The ESAT-6-like protein of Nocardia poses a problem of covering grease without stranding charge. Its helices present a long run of aliphatic and aromatic side chains, broken by glycines and edged with acidic residues, and a binder has to follow that uneven surface.

The target sequence: MVVPEQVRNVGTYIYGLADTLSGALDSAAKDVAELLNGSWTGDYADEFSDGWDEVHDGGRQIFAALTTMAEKLGVTAETFATVDQASADALGIPKLNWS

The starting design, a helical minibinder of 94 residues: MSEKEKKLKKEIRIIVKQIDDYFDEHPEYERPVYEVPIIIEKLIKLIKKLEEEAKKEGNKKKLRLLKNIKRNLIIIKREAKNFMKLVKLLKKLA

Predicted complex (target, then binder):
């Protein structure tokens, strides 16, 4: 199926939302696990843990929906990474390939 | 209406139908998505109380951990709201 450029631009925006969301979810999950593994216990800790579980589950569903939509608009993780490199080049920022 | 606009509108309708089909097949996903921003507001209030306790204890590591969690919750809330706006916009354009 031929996907118009304007539709692909929407897909790139959508993937950007998913990418940002995934990073925030992963980072928060690690920190929340560390917080709850400390000496914090009781009803207050249980309330936070329950709420976080719901946010984490809901966030993963948003991520799945966003990535599914982006793929149907012709945008994948590989395509999105290529656009980010081109944007950095256009701003005059050197390409740094570090891990 | 131009041929390009007609084609774009058709593709938007396809996307909207796919979104509707996704939630029709998984109705349990839609309610958690809608509730995420509300739950995050509650969590941030709890974190602010914990930050005050960490400051009184002089616990710099816990305070940094709480600040990082709060920052990421704000991002998650923003992206959840952007997703809801996106779905509404696409339905309106279809």
């Amino acid at each position: 199926m031929v996907v118009p450029e304007q539709v692909r631009n929407v897909g790139t925006y959508i993937y950007g939302l998913a990418d940002t969301l995934s990073g925030a979810l992963d980072s928060a999950a690690k920190d929340v696990a560390e917080l709850l593994n400390g000496s914090w216990t009781g009803d207050y800790a249980d309330e936070f843990s329950d709420g976080w579980d719901e946010v984490h589950d809901g966030g993963r569903q948003i991520f799945a929906a966003l990535t599914t939509m982006a793929e149907k608009l012709g945008v994948t993780a590989e395509t999105f990474a290529t656009v980010d490199q081109a944007s950095a080049d256009a701003l005059g920022i050197p390409k740094l390939n570090w891990s | 209406m131009s041929e390009k606009e007609k084609k774009l509108k058709k593709e938007i309708r396809i996307i909207v139908k796919q979104i509707d089909d996704y939630f029709d097949e998984h109705p349990e996903y839609e309610r958690p998505v809608y509730e995420v921003p509300i739950i995050i507001e509650k969590l941030i209030k709890l974190i602010k109380k914990l930050e005050e306790e960490a400051k009184k204890e002089g616990n710099k590591k816990k305070l940094r951990l709480l600040k990082n969690i709060k920052r990421n919750l704000i991002i998650i809330k923003r992206e959840a709201k952007n997703f809801m706006k996106l779905v509404k916009l696409l339905k309106k354009l279809a």

Every structure and effect on binding here is computed, not measured. Each variant is made from, and compared with, the best design so far, the incumbent. Substitutions are always in the binder.

## Positions 69 and 72

Following substitution of leucine for Ile69 and phenylalanine for Asn72, predicted binding is greatly reduced. On helix 3, Ile69 lies against the target's Asp31, Val32 and Leu35; leucine keeps only Val32 and reaches Phe48. Phenylalanine gives up the asparagine's hydrogen bond to target Ser27 and meets Leu25. The binder shifts and neighbouring contacts are lost, suggesting a poorly seated helix, though neither substitution can be blamed alone. The start remains the incumbent.

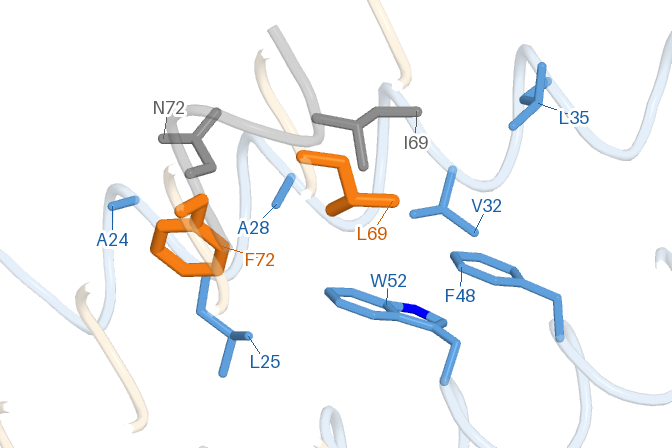
Leucine replaces Ile69 and phenylalanine Asn72, with old side chains gray, new ones orange, and target residues, including Leu25, Val32 and Phe48, blue. Here and below, any dashes link polar atoms that lie close in one sampled model; the text follows the consensus of the predictions, so the two can differ.

## Position 50

Glycine in place of Leu50 is predicted to be favorable for binding. The leucine, on helix 2, rests against target Trp40, which glycine hardly reaches. Binder Glu53 now hydrogen-bonds to that tryptophan, and binder Leu43 gains target Val55. Glycine usually costs a helix stability, so my inference is that removing bulk lets this region settle around the indole. This variant becomes the incumbent.

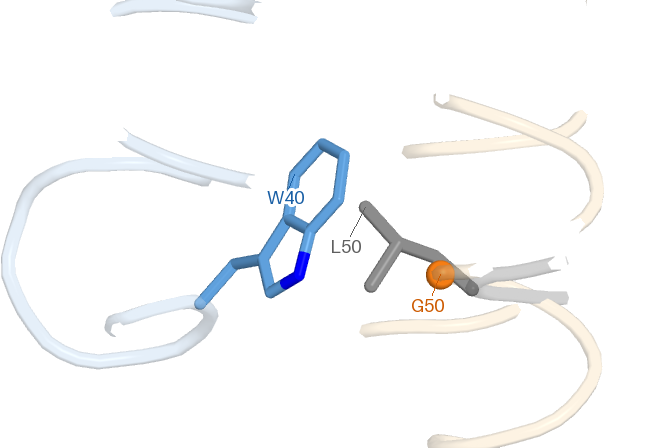
Glycine replaces Leu50 beside target Trp40, with the old binder laid onto the new pose.

## Position 5

With valine in place of Glu5, modelled binding is essentially unaffected. Neither side chain makes a lasting contact with the target from this spot on helix 1, so the lost charge presumably matters little. The incumbent stays.

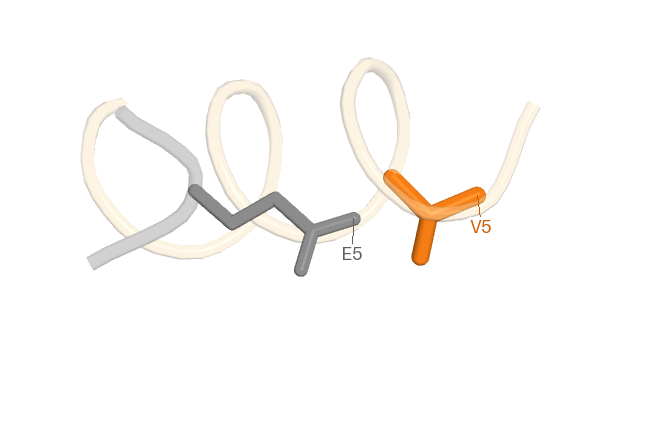
Valine replaces Glu5, with the old binder superposed on the new pose and no target residue close enough to draw.

## Positions 32 and 80

With lysine installed in place of Pro32 and phenylalanine in place of Ala80, the design is expected to prove a superior binder. Pro32 only grazes the target's Glu54 and Gly58, whereas lysine lies along Gly58 and Gln61. Ala80 scarcely reaches target Ile62, whereas phenylalanine fits against Leu21, Gly59 and Ile62. The ring plausibly fills a hydrophobic hollow, and losing proline may regularize helix 2, but their contributions cannot be separated. Both are carried forward.

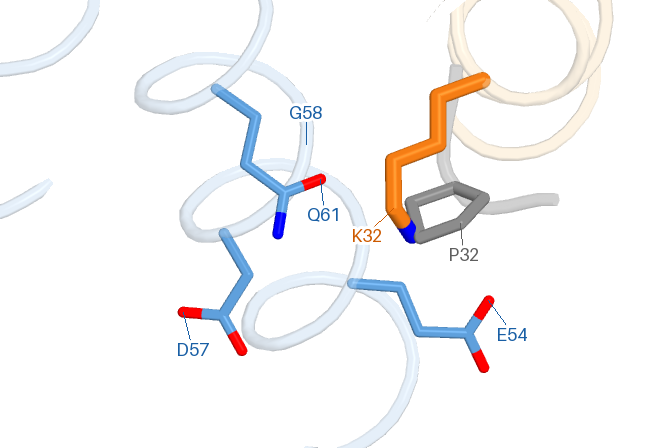
Lysine replaces Pro32 near target Glu54, Asp57, Gly58 and Gln61.

## Position 50 again

Introducing alanine in place of Gly50 keeps the predicted affinity about level. The methyl restores contact with target Trp40, while binder Glu53 loses its hydrogen bond to that residue. The earlier gain therefore seems to owe more to shedding leucine's bulk than to that bond. Glycine is retained.

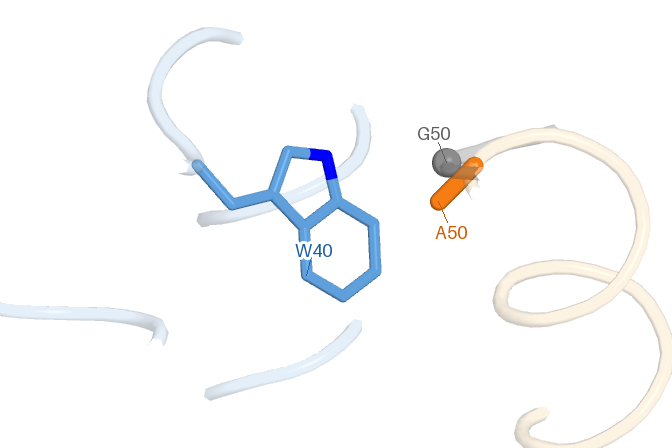
Alanine replaces Gly50 next to target Trp40.

## Positions 15 and 61

Following substitution of valine for Ile15 and tyrosine for Lys61, computed binding is essentially unaltered. Valine reaches the same target residues as isoleucine: Val7, Val10 and Leu73. Tyrosine exchanges the lysine's salt bridge with target Glu34 for a hydrogen bond. Each apparently does much the same job as before, and neither is kept.

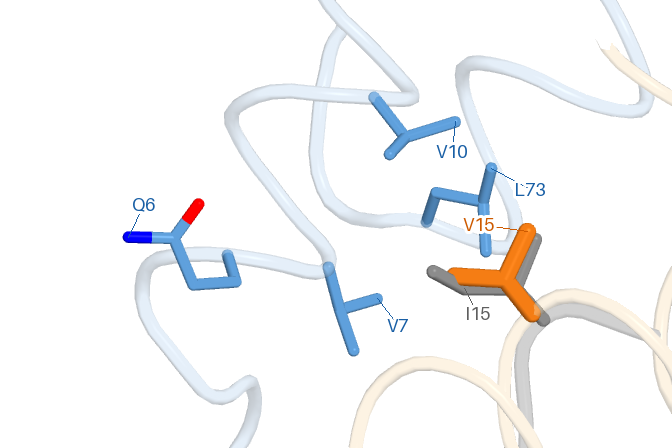
Valine replaces Ile15 among target Gln6, Val7, Val10 and Leu73.

## Position 18

Valine in place of Gln18 has a favorable effect on predicted binding. The glutamine, on helix 1, touches target Leu73; valine holds that contact and adds Met69 and Lys72. A compact apolar group probably suits methionine, leucine and the aliphatic stem of lysine better than an amide does. Val18 joins the incumbent.

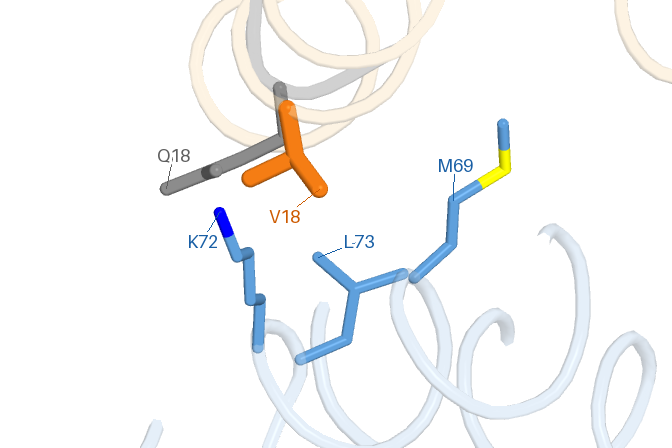
Valine replaces Gln18 against target Met69, Lys72 and Leu73.

## Position 86

With tryptophan in place of Leu86, modelled binding is worse. Leucine nestles among the target's Val10, Tyr13 and Ile14; the indole loses Ile14 and meets Trp98 instead. Target Gln6 also loses its contact with binder Leu8 and its backbone hydrogen bond to binder Glu11. I read this as an oversized ring disturbing the neighbouring helix 1. Leucine stays.

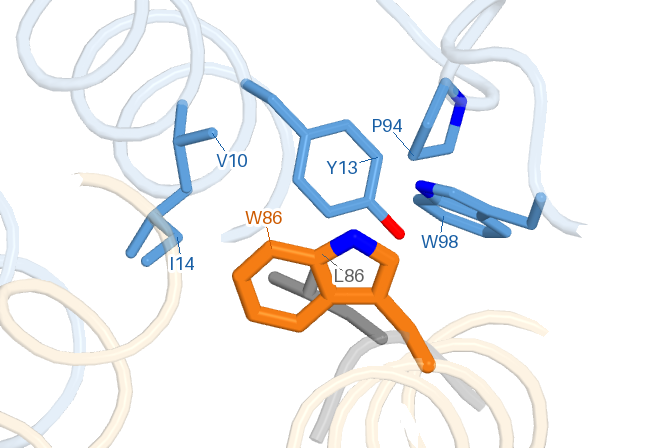
Tryptophan replaces Leu86 near target Val10, Tyr13, Ile14 and Trp98.

## Position 68

With threonine installed in place of Asn68, the design is predicted to be an equivalent binder. Asparagine merely brushes target Asp31, while threonine hydrogen-bonds to it. Such a bond may gain little over those both groups could make with water. The incumbent stands.

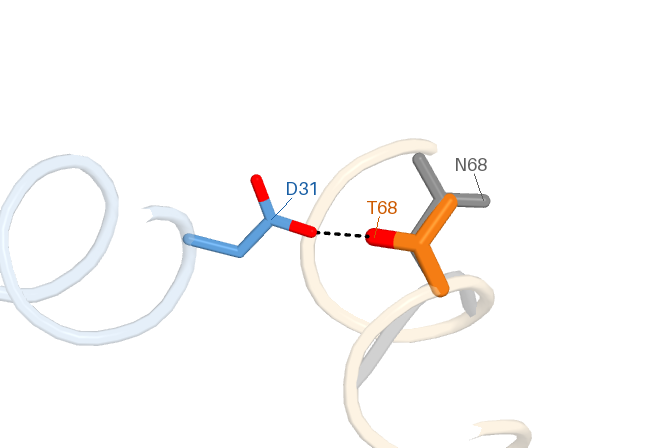
Threonine replaces Asn68 beside target Asp31.

## Positions 65 and 89

Introducing phenylalanine in place of Leu65 and aspartate in place of Leu89 leaves the expected affinity much as it was. Phenylalanine keeps the target's Asp31 and Glu34 but loses Leu35, and aspartate abandons the leucine's contact with target Trp98. Binder Lys61 loses its salt bridge too. The contacts do not explain why these losses cost so little. Neither substitution is adopted.

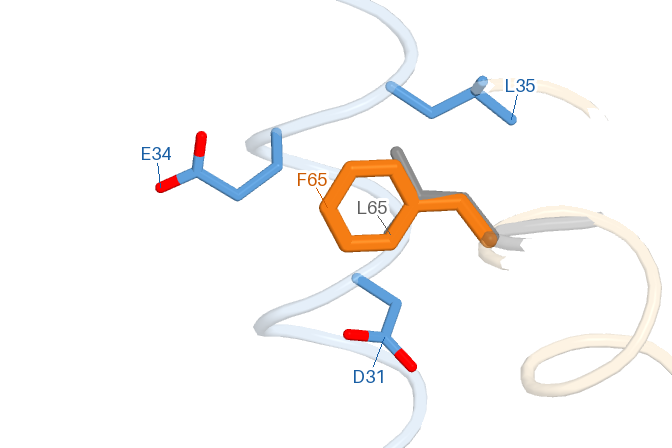
Phenylalanine replaces Leu65 near target Asp31, Glu34 and Leu35.

## Position 40

Valine in place of Ile40 has no appreciable effect on computed binding. Both beta-branched side chains meet target Val55, so isoleucine's extra carbon appears dispensable. The incumbent is unchanged.

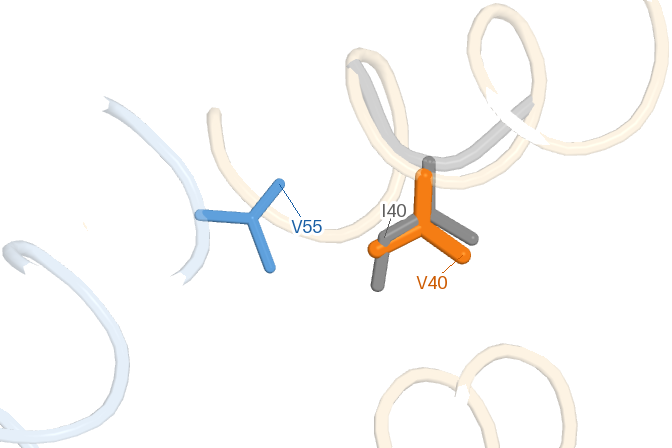
Valine replaces Ile40 opposite target Val55.

## Positions 49 and 69

With valines in place of Lys49 and Ile69, predicted binding is about the same. Val49 leans on target Tyr44 as lysine did, suggesting that this contact needs no charge. Val69 lets go of target Leu35 but, unlike the earlier leucine, holds Asp31 as well as Val32. Neither is carried forward.

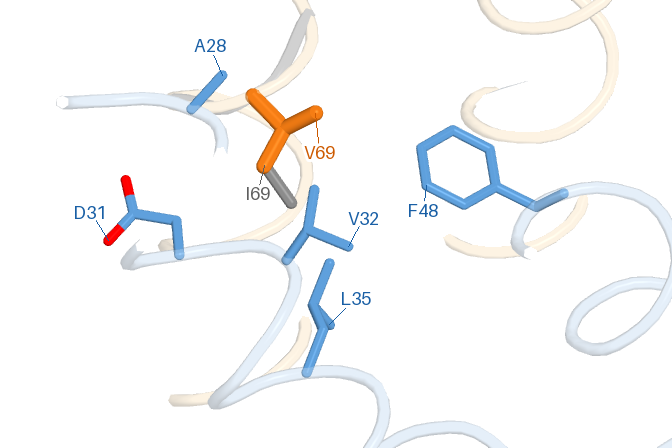
Valine replaces Ile69 near target Asp31, Val32 and Leu35.

## Position 47

Under substitution of serine for Ile47, modelled binding is practically unaffected. Isoleucine sits against target Phe48, which the small polar serine only skims. Binder Leu73 picks up contact with that ring and may compensate. The incumbent keeps isoleucine.

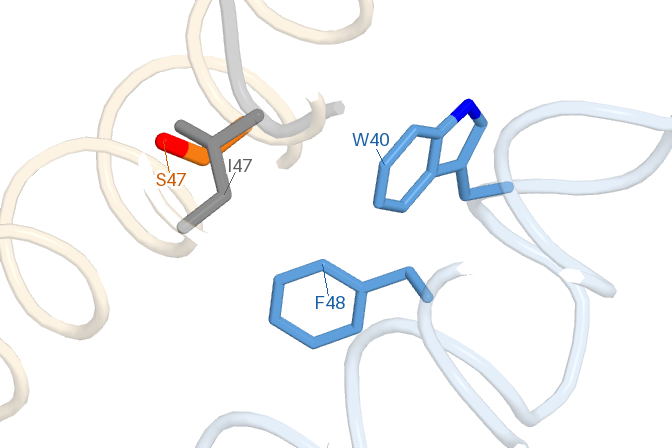
Serine replaces Ile47 near target Trp40 and Phe48.

## Position 61

With glutamate installed in place of Lys61, the design is expected to bind about equally well. A salt bridge to target Glu34 gives way to neighbouring negative charges. Tolerance of this reversal, as of tyrosine, suggests that the pairing contributes little, perhaps because water screens it. Lysine remains.

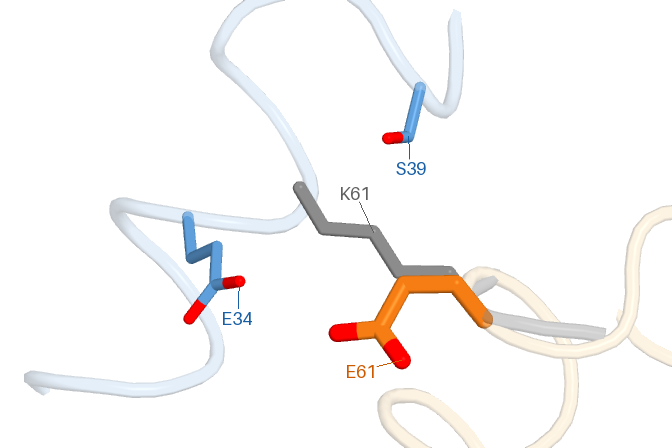
Glutamate replaces Lys61 near target Glu34 and Ser39.

## Positions 46 and 69

Introducing glutamine in place of Leu46 and valine in place of Ile69 roughly preserves the predicted affinity. Glutamine loses the target's Tyr44, stays against Glu47 and Phe48, and hydrogen-bonds to the Phe48 backbone, possibly an even trade. Valine again gives up target Leu35. Neither substitution is kept.

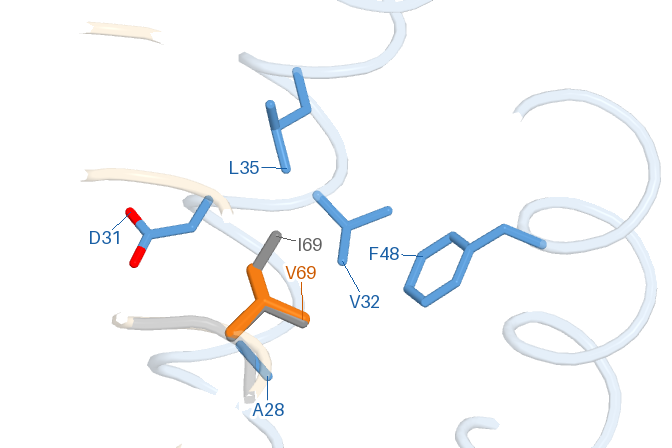
Valine replaces Ile69, shown with target Ala28, Asp31, Val32, Leu35 and Phe48.

## Position 22

Following substitution of isoleucine for Tyr22, computed binding is little altered. Both cover the target's Thr68 and Met69, with isoleucine exchanging Ala65 for Lys72. Apolar bulk seems sufficient here without a ring. The incumbent holds.

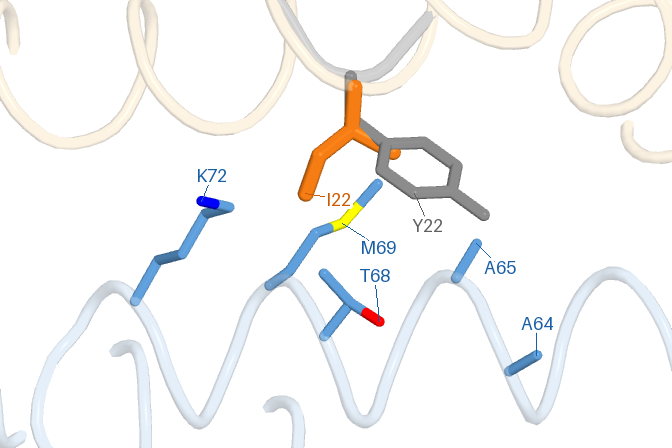
Isoleucine replaces Tyr22 beside target Ala65, Thr68, Met69 and Lys72.

## Positions 33 and 89

Phenylalanine in place of Val33, together with lysine in place of Leu89, has no clear effect on predicted binding. The ring keeps valine's contact with target Ile62 and adds Leu66, while lysine loses target Trp98. Gains and losses, here and elsewhere along the interface, may cancel. Neither substitution is adopted.

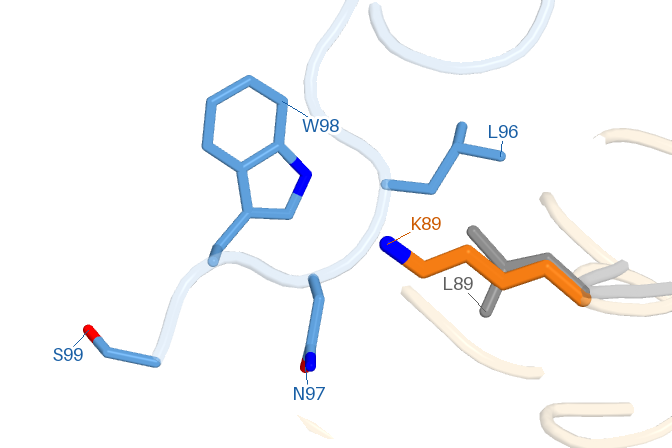
Lysine replaces Leu89 near target Leu96, Asn97, Trp98 and Ser99.

## What the predictions favor

The best design carries Val18, Lys32, Gly50 and Phe80, and is predicted to bind far better than the start, with a confidently modelled interface.

Its sequence: MSEKEKKLKKEIRIIVKVIDDYFDEHPEYERKVYEVPIIIEKLIKLIKKGEEEAKKEGNKKKLRLLKNIKRNLIIIKREFKNFMKLVKLLKKLA

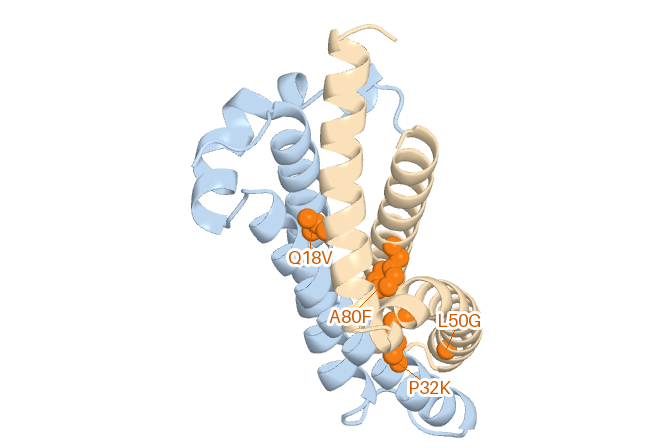
The whole final complex, with the target pale blue, the binder pale orange and the side chains that differ from the start as orange spheres.

The predictions favor a broad apolar face built from three helices. On helix 1, Ile15, Val18 and Tyr22 cover the target's Val7, Met69 and Leu73, with valine preferred to glutamine at 18. On helix 2, Val36, Ile39, Leu43 and Leu46 follow the target from Tyr44 to Gly58. On helix 3, Ile69, Ile76, Phe80, Phe83 and Leu86 meet the target's hydrophobic stripe from Val10 to Leu35.

Side-chain size has to match each spot. In the binder, the predictions favor glycine or alanine at 50, leucine over tryptophan at 86, and lysine at 32 together with phenylalanine at 80. Isoleucine or valine serves at 69 alongside Asn72, while the charge at 61 and an added hydrogen bond at 68 make little difference. What they advise against is leucine's bulk at 50, an indole at 86, and the pairing of leucine at 69 with phenylalanine at 72.